The surface we are looking at is mostly helical: a patch of leucine, phenylalanine and tyrosine side chains beside an arginine, with glutamates around it and loops along its edge. It belongs to a bacterial CsbD-like domain-containing protein, and the binder that covers it is a nanobody.

Here is the target: MNKDIFQGKWKQLKGEIKQRWADLTDDDIMGIEGKSDKLAGILQEKYGYSREQAEEEVDQFLDLYADESKEKR

And here is the starting nanobody: EVQVVESGGGLVQPGGSLRLSCAASGFSSSYRIFAIAWYRQAPGNQHERVAIIYLRGTILYRDSVKGRFTISRDNAKNTGYLQMNSLKSEDTAVYYCATYLVPPRGPSLMQEYWGQGTQVTVSS

Predicted complex (target, then binder):
């Protein structure tokens, strides 16, 4: 989804990802390299998400860490 | 079924304080509340997020409330709190609690639940 947000917050998000998805190993986390599509791929592999589910869950997760409301109107 | 109930709203004078509570219930203890957020909506405006607290304790605030509002959570009670100090007329709104639940196993799909809202009115 928005890879620039994920990349820019990567150090902060590592711990949050591990809290959200506790079954990911440290090697899994390193393999993400701050890229949301790699997180989605690891989630498919480890949690049995479909690709669509994994992408939706990653987007929802990242939206929680976005500043302020997405809509003003 | 999951229920989210806000409380603690009311009428206060500018400079006053209120403490909002957000109690979540109706789900198995194996679920975790990953995040609790407070949103507000004034007439004619969109919902805007005021604060969010995550399970790890990370907190984000809207710039306009930093230093005046404090979000916290009590995980044992599945409850979130918003302490609102130095209230201004522009803080007048209906305040909504949103909770983000994570099931323990399987594809772990995050579930979002909102309360009905509690009115906060700041008026001289």
């Amino acid at each position: 989804m928005n890879k620039d947000i994920f990349q820019g917050k990567w150090k902060q998000l590592k711990g949050e990802i591990k809290q959200r998805w506790a079954d990911l190993t440290d090697d899994d986390i390193m393999g993400i390299e701050g890229k949301s599509d790699k997180l989605a791929g690891i989630l498919q592999e480890k949690y049995g998400y479909s690709r669509e589910q994994a992408e939706e869950e990653v987007d929802q997760f990242l939206d929680l860490y976005a500043d302020e409301s997405k809509e003003k109107r | 079924e999951v229920q989210v109930v806000e409380s603690g709203g009311g009428l206060v004078q500018p400079g006053g304080s209120l403490r909002l509570s957000c109690a979540a219930s109706g789900f198995s203890s194996s679920y975790r509340i990953f995040a609790i957020a407070w949103y507000r909506q004034a007439p004619g405006n969109q919902h805007e997020r005021v604060a969010i607290i995550y399970l790890r304790g990370t907190i984000l605030y809207r710039d306009s409330v930093k230093g005046r509002f404090t979000i916290s959570r009590d995980n044992a009670k599945n409850t979130g709190y918003l302490q609102m100090n130095s209230l201004k007329s522009e803080d007048t709104a209906v305040y909504y609690c949103a909770t983000y639940l994570v099931p323990p196993r399987g594809p772990s799909l995050m579930q979002e639940y909102w309360g009905q809202g509690t009115q906060v009115t700041v008026s001289s």

Every structure and every verdict on binding here comes from computation, with no experiment behind it. Residues are numbered sequentially along each chain, without an antibody numbering scheme. In each trial, a script mutates the best design so far, which we'll call the baseline, and we compare the two.

## Trial 1: M110A

With M110A, in CDR3, the nanobody is predicted to bind more weakly. Its Met110 lies against the target's Arg20, Gln60 and Leu64, with a backbone hydrogen bond to Glu57. The alanine variant cannot be placed reliably, plausibly because a methyl group cannot fill the space that methionine does.

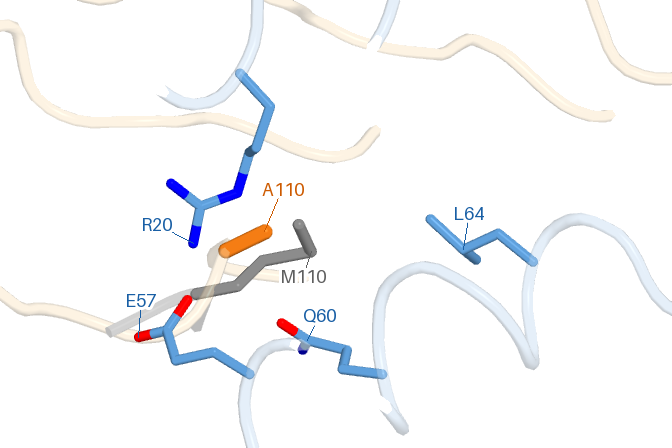
M110A, with the old side chain in gray, the new one in orange, and target residues Arg20, Glu57, Gln60 and Leu64 in blue. Throughout, dashed lines are the polar contacts of just the one model drawn; some don't hold up in repeat predictions, and the text doesn't count them.

## Trial 2: F34L

F34L, in CDR1, leaves predicted binding about the same. The phenylalanine touches target Gln19, Arg20, Phe61, Leu64 and Tyr65. Leucine retains only Arg20, while the binder's neighboring Ala35 settles against Leu64. A smaller hydrophobic side chain seems adequate, but without a gain we keep Phe34.

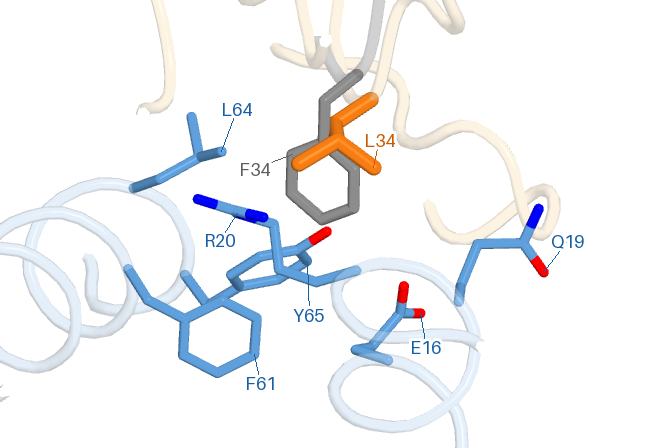
F34L beside target Glu16, Gln19, Arg20, Phe61, Leu64 and Tyr65.

## Trial 3: A35W

Next door, A35W makes the modelled interface deteriorate sharply. The binder's Ala35 just grazes target Leu64, and with tryptophan no trustworthy arrangement emerges. The likely reading is that there is no room for so large a ring.

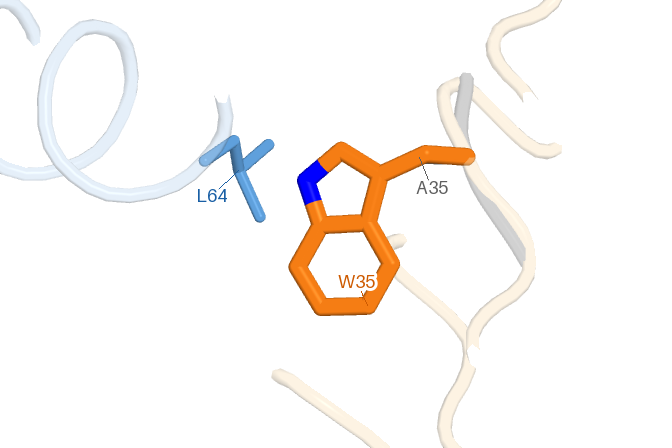
A35W laid onto the baseline pose, near target Leu64.

## Trial 4: P107V and M110D

Together, P107V and M110D give a design predicted to bind far more weakly. In the baseline, binder Pro107 rests on target Tyr49 and Met110 reaches target Leu64; the variant has no dependable placement. A short, charged aspartate probably replaces methionine poorly, though we cannot separate the two mutations.

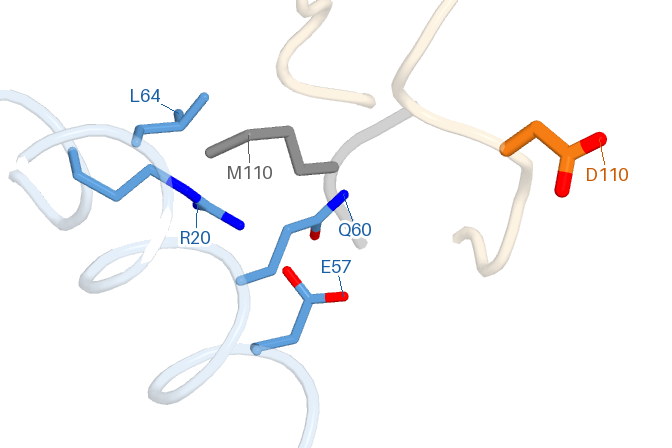
M110D laid onto the baseline pose, with target Arg20, Glu57, Gln60 and Leu64.

## Trial 5: Y54N and V102D

Pair Y54N in CDR2 with V102D in CDR3, and the modelled interface deteriorates. Binder Tyr54 contacts target Leu64 and Tyr65 and hydrogen-bonds to the Leu64 backbone, while Val102 leans on target Arg20. The variant's position is uncertain. Both mutations remove nonpolar surface, so either could be responsible.

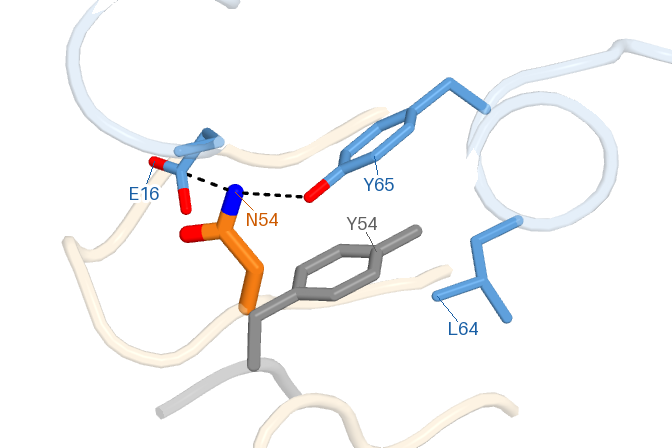
Y54N with target Glu16, Leu64 and Tyr65.

## Trial 6: P107S and L109H

P107S with L109H makes little difference to predicted binding. Ser107 meets target Tyr47 and forms a backbone hydrogen bond to Tyr49. His109 keeps leucine's contact with target Glu57 and adds a hydrogen bond. The binder's Arg105 also engages target Ala22 and Asp23, while its Met110 leaves target Arg20. Gains and losses may cancel, and the baseline stands.

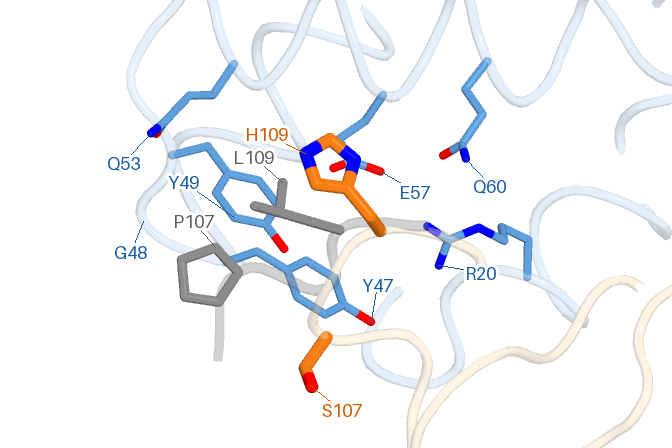
P107S and L109H among target residues including Tyr47, Tyr49 and Glu57.

## Trial 7: Y100R and M110A

The combination of Y100R and M110A is predicted to bind far more weakly. Both original CDR3 side chains touch target Leu64, and without them the model finds no convincing fit. The drop exceeds that of M110A alone, suggesting that a charge suits this nonpolar spot less well than a ring.

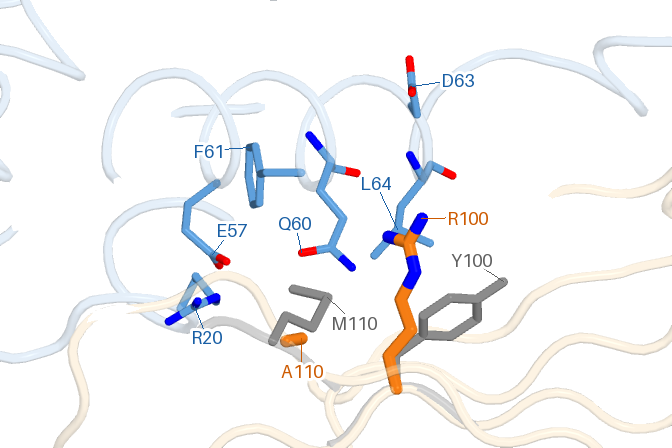
Y100R and M110A laid onto the baseline pose, with target residues including Arg20, Phe61 and Leu64.

## Trial 8: P107Q

With P107Q, the modelled interface improves, and we have a new baseline. Where proline sat against target Tyr49, glutamine lies on Tyr47 and hydrogen-bonds to Tyr49 through its backbone. The pose shifts, and binder Arg105 gains a backbone hydrogen bond with target Ala22 and a salt bridge with Asp23. Releasing proline's constraint may help the loop settle, but similar contacts brought no net gain in trial 6, so they are only a partial explanation.

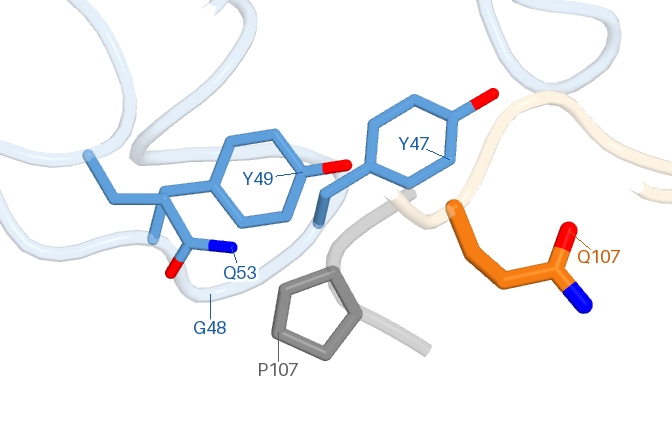
P107Q beside target Tyr47, Gly48, Tyr49 and Gln53.

## Trial 9: F34E and L109E

F34E plus L109E causes a large deterioration in the modelled interface. The binder's Phe34 normally meets the hydrophobic patch, and its Leu109 now lies along target Glu56, Glu57 and Gln60. The variant cannot be positioned with confidence. Burying a charge, putting an acid beside other acids, or both could explain that.

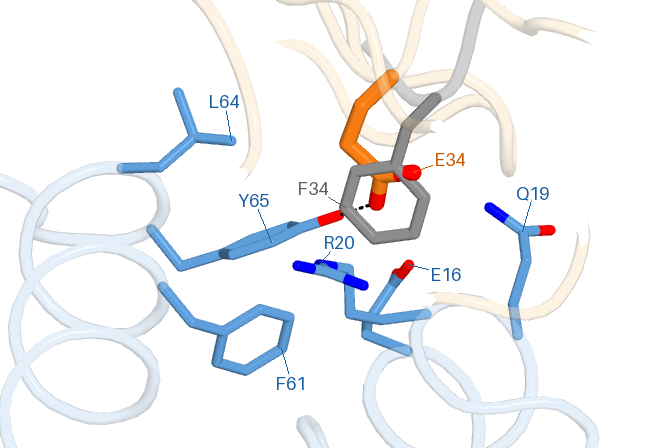
F34E with target Glu16, Gln19, Arg20, Phe61, Leu64 and Tyr65.

## Trial 10: Q107M

The Q107M variant is predicted to bind more weakly. Methionine still touches target Tyr47, but the backbone bond to Tyr49 goes. Binder Arg105 also stops packing against target Asp23, and binder Gly106 loses its bond to target Trp21. Glutamine appears to support the surrounding loop better, and it stays.

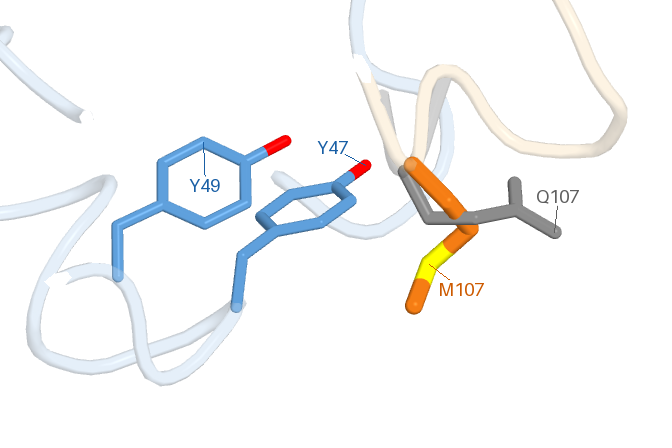
Q107M next to target Tyr47 and Tyr49.

## Trial 11: T58L and S108H

With T58L and S108H, the nanobody is predicted to bind more tightly, and both are carried forward. In CDR2, Thr58 hydrogen-bonded to target Glu16; leucine instead packs against Glu16 and Tyr65. In CDR3, His108 keeps serine's backbone bond to target Arg20 and adds one to Tyr49. Covering more nonpolar surface is an attractive explanation, but this trial isolates neither mutation.

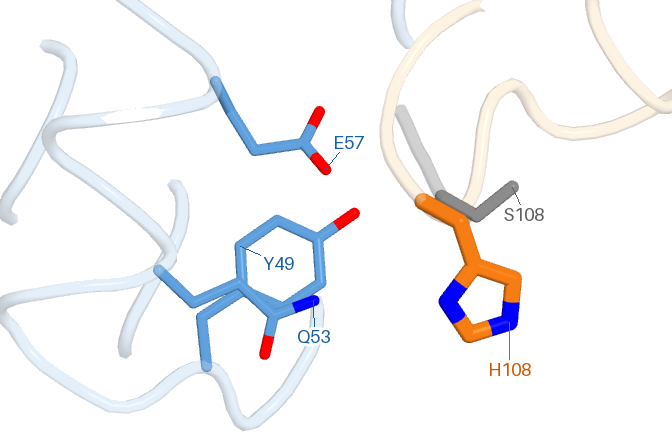
S108H near target Tyr49, Gln53 and Glu57.

## Trial 12: Y54R

After Y54R, the modelled interface deteriorates badly. Arginine preserves tyrosine's bond to the target's Leu64 backbone and its contact with Tyr65, but no longer packs against Leu64. Elsewhere, binder Asp63 approaches the like-charged target Asp67, and binder Leu109 loses its contact with target Glu56 and its bond to Glu57. Despite some new contacts, the cost seems to spread across the interface.

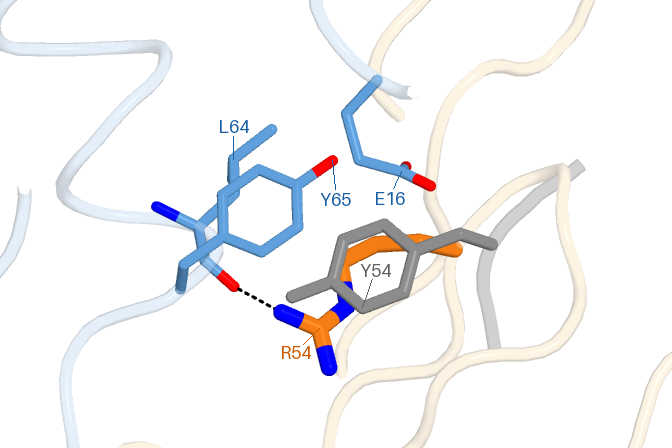
Y54R beside target Glu16, Leu64 and Tyr65.

## Trial 13: R56G

R56G, in CDR2, is predicted to bind far more tightly and becomes the baseline. The arginine lay along target Gly15, Glu16 and Gln19, making a salt bridge with Glu16. Glycine bonds to that glutamate through its backbone instead. The binder's Phe34 now reaches Glu16 too, its framework Arg49 gains target Tyr65 and Asp67, and its Phe34 and Tyr54 release target Leu64.

Why would giving up a salt bridge help? Perhaps a small, flexible residue lets the loop sit closer, and that fit is worth more than an exposed charge pair.

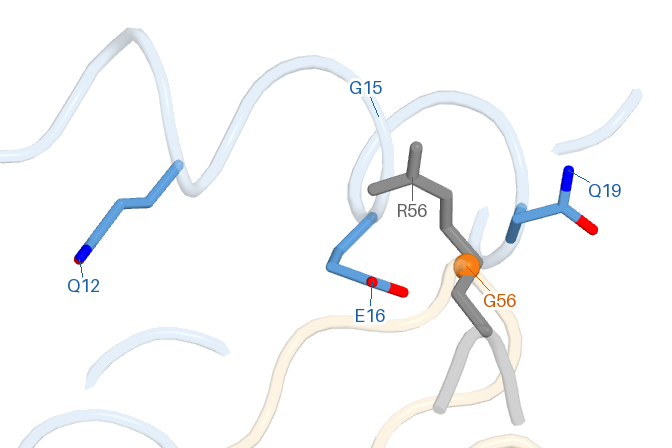
R56G with target Gln12, Gly15, Glu16 and Gln19.

## Trial 14: P104F

P104F, in CDR3, makes predicted binding much weaker. Proline only brushes target Ala22, and phenylalanine finds no lasting partner. Although other contacts appear, binder Arg105 loses its hold on target Ala22 and Tyr47. We can infer that this proline matters by shaping the loop for its neighbor.

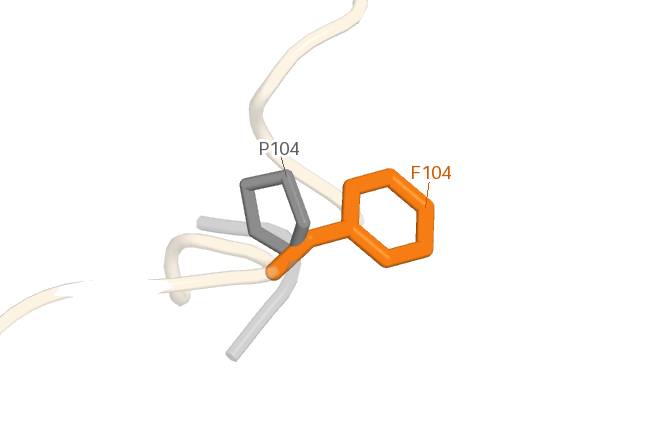
P104F, with no target residue close enough to be drawn.

## Trial 15: F34A

With F34A, the modelled interface deteriorates steeply. In this baseline the ring touches target Glu16, Gln19, Arg20 and Phe61, whereas alanine holds on to none of them. Binder Leu60 also slips off target Tyr65. Since leucine was tolerated in the starting design, the position seems to need hydrophobic bulk, though not necessarily a ring.

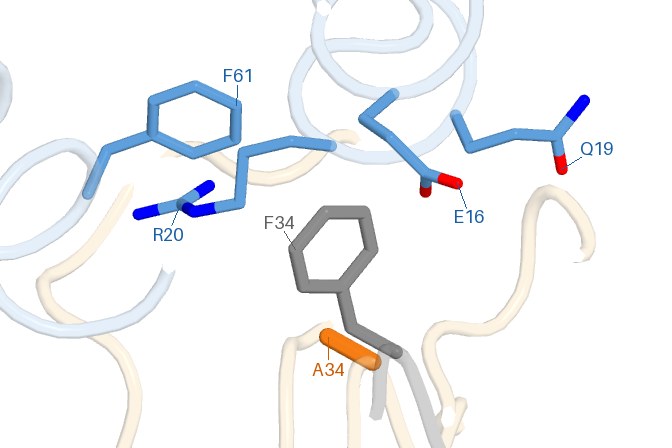
F34A beside target Glu16, Gln19, Arg20 and Phe61.

## Trial 16: L109Y

The L109Y design is predicted to bind more weakly. Tyrosine stays against target Glu56 and Glu57 and adds hydrogen bonds to them, but gives up Gln60. Meanwhile, binder His108 loses its backbone bonds to target Tyr49 and Glu57, and binder Arg105 stops packing against target Tyr47. The new bonds apparently do not repay the disturbance to the loop.

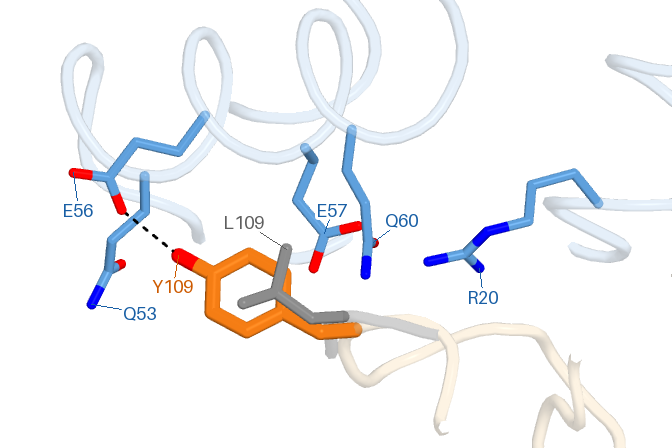
L109Y among target Arg20, Gln53, Glu56, Glu57 and Gln60.

## Trial 17: H108G

H108G leaves the modelled interface essentially unchanged, so histidine stays. Glycine makes the same backbone bonds to target Arg20, Tyr49 and Glu57. This position seems to work through its main chain, which hints that Leu58 mattered more in trial 11.

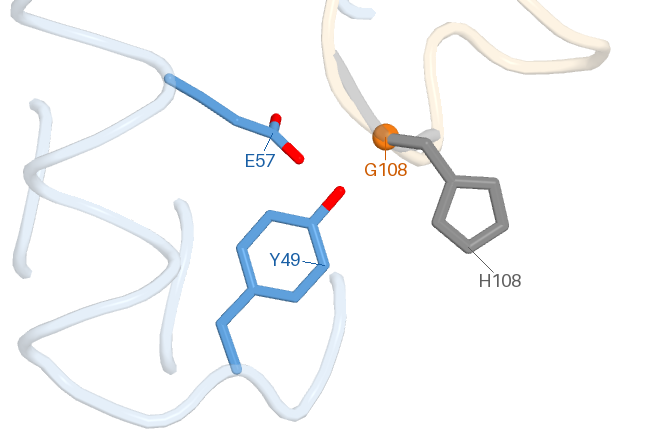
H108G next to target Tyr49 and Glu57.

## Trial 18: L60I

With L60I, in CDR2, predicted binding holds about level. Leucine and isoleucine both rest on target Tyr65, which appears to accept either shape of hydrophobic side chain. The baseline keeps its leucine.

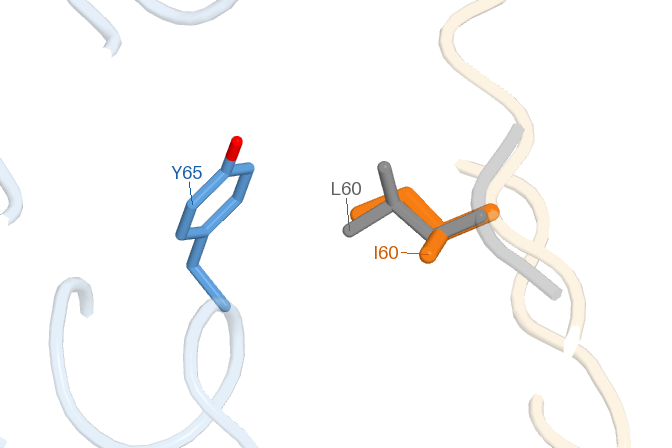
L60I beside target Tyr65.

## Trial 19: L109R

L109R makes the modelled interface deteriorate. You might expect arginine to pair with target Glu56 or Glu57, yet it loses leucine's contacts with both and retains only Gln60. The binder's His108 and Arg105 suffer the same losses as with tyrosine, again suggesting that a larger side chain unsettles the loop.

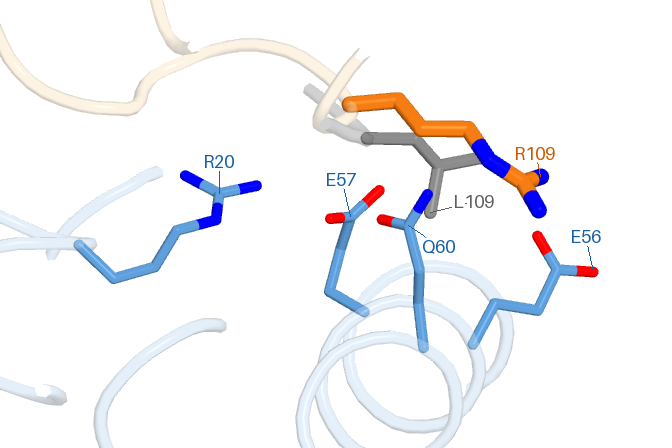
L109R with target Arg20, Glu56, Glu57 and Gln60.

## The best design

The best design overall carries R56G, T58L, P107Q and S108H. It is predicted to bind far more tightly than the starting nanobody, and its interface is modelled with confidence.

Here is its sequence: EVQVVESGGGLVQPGGSLRLSCAASGFSSSYRIFAIAWYRQAPGNQHERVAIIYLGGLILYRDSVKGRFTISRDNAKNTGYLQMNSLKSEDTAVYYCATYLVPPRGQHLMQEYWGQGTQVTVSS

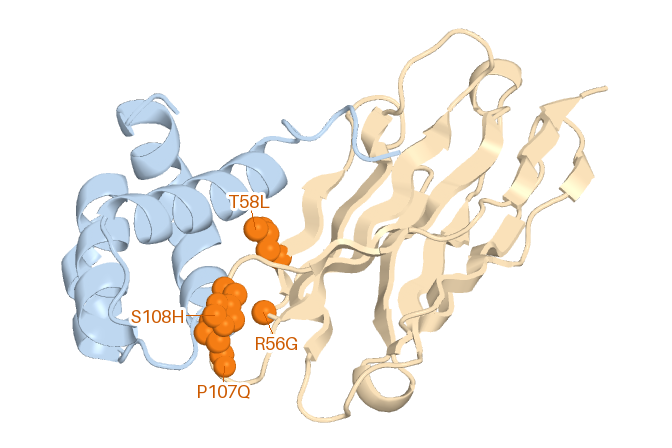
The whole final complex, with the target in pale blue, the binder in pale orange, and side chains that differ from the start as orange spheres.

## What this target wants

The predictions favor nonpolar cover over the target's Arg20, Phe61, Leu64 and Tyr65. On the binder, that means a sizeable hydrophobic residue at 34 and a long one, methionine, at 110, supported by Tyr100, Val102 and either leucine or isoleucine at 60. Position 35 does much better with alanine than with tryptophan.

Around target Glu16, they favor a CDR2 that bonds through its backbone, with glycine at 56, tyrosine at 54 and probably leucine at 58. In CDR3, they favor Pro104, Gln107 and Leu109, which appear to keep the binder's Arg105 against target Ala22, Asp23 and Tyr47. Binder position 108 contributes backbone bonds and accepts histidine or glycine.

As for what to avoid, the models argue against cutting binder positions 34 or 110 down to alanine, adding large rings at 35, 104 or 109, and placing arginine at 54 or 109. Every variant with a new acidic residue also fares worse, although each carries two mutations. For all the glutamates on this surface, predicted binding seems to depend more on fit and loop shape than on offering an opposite charge.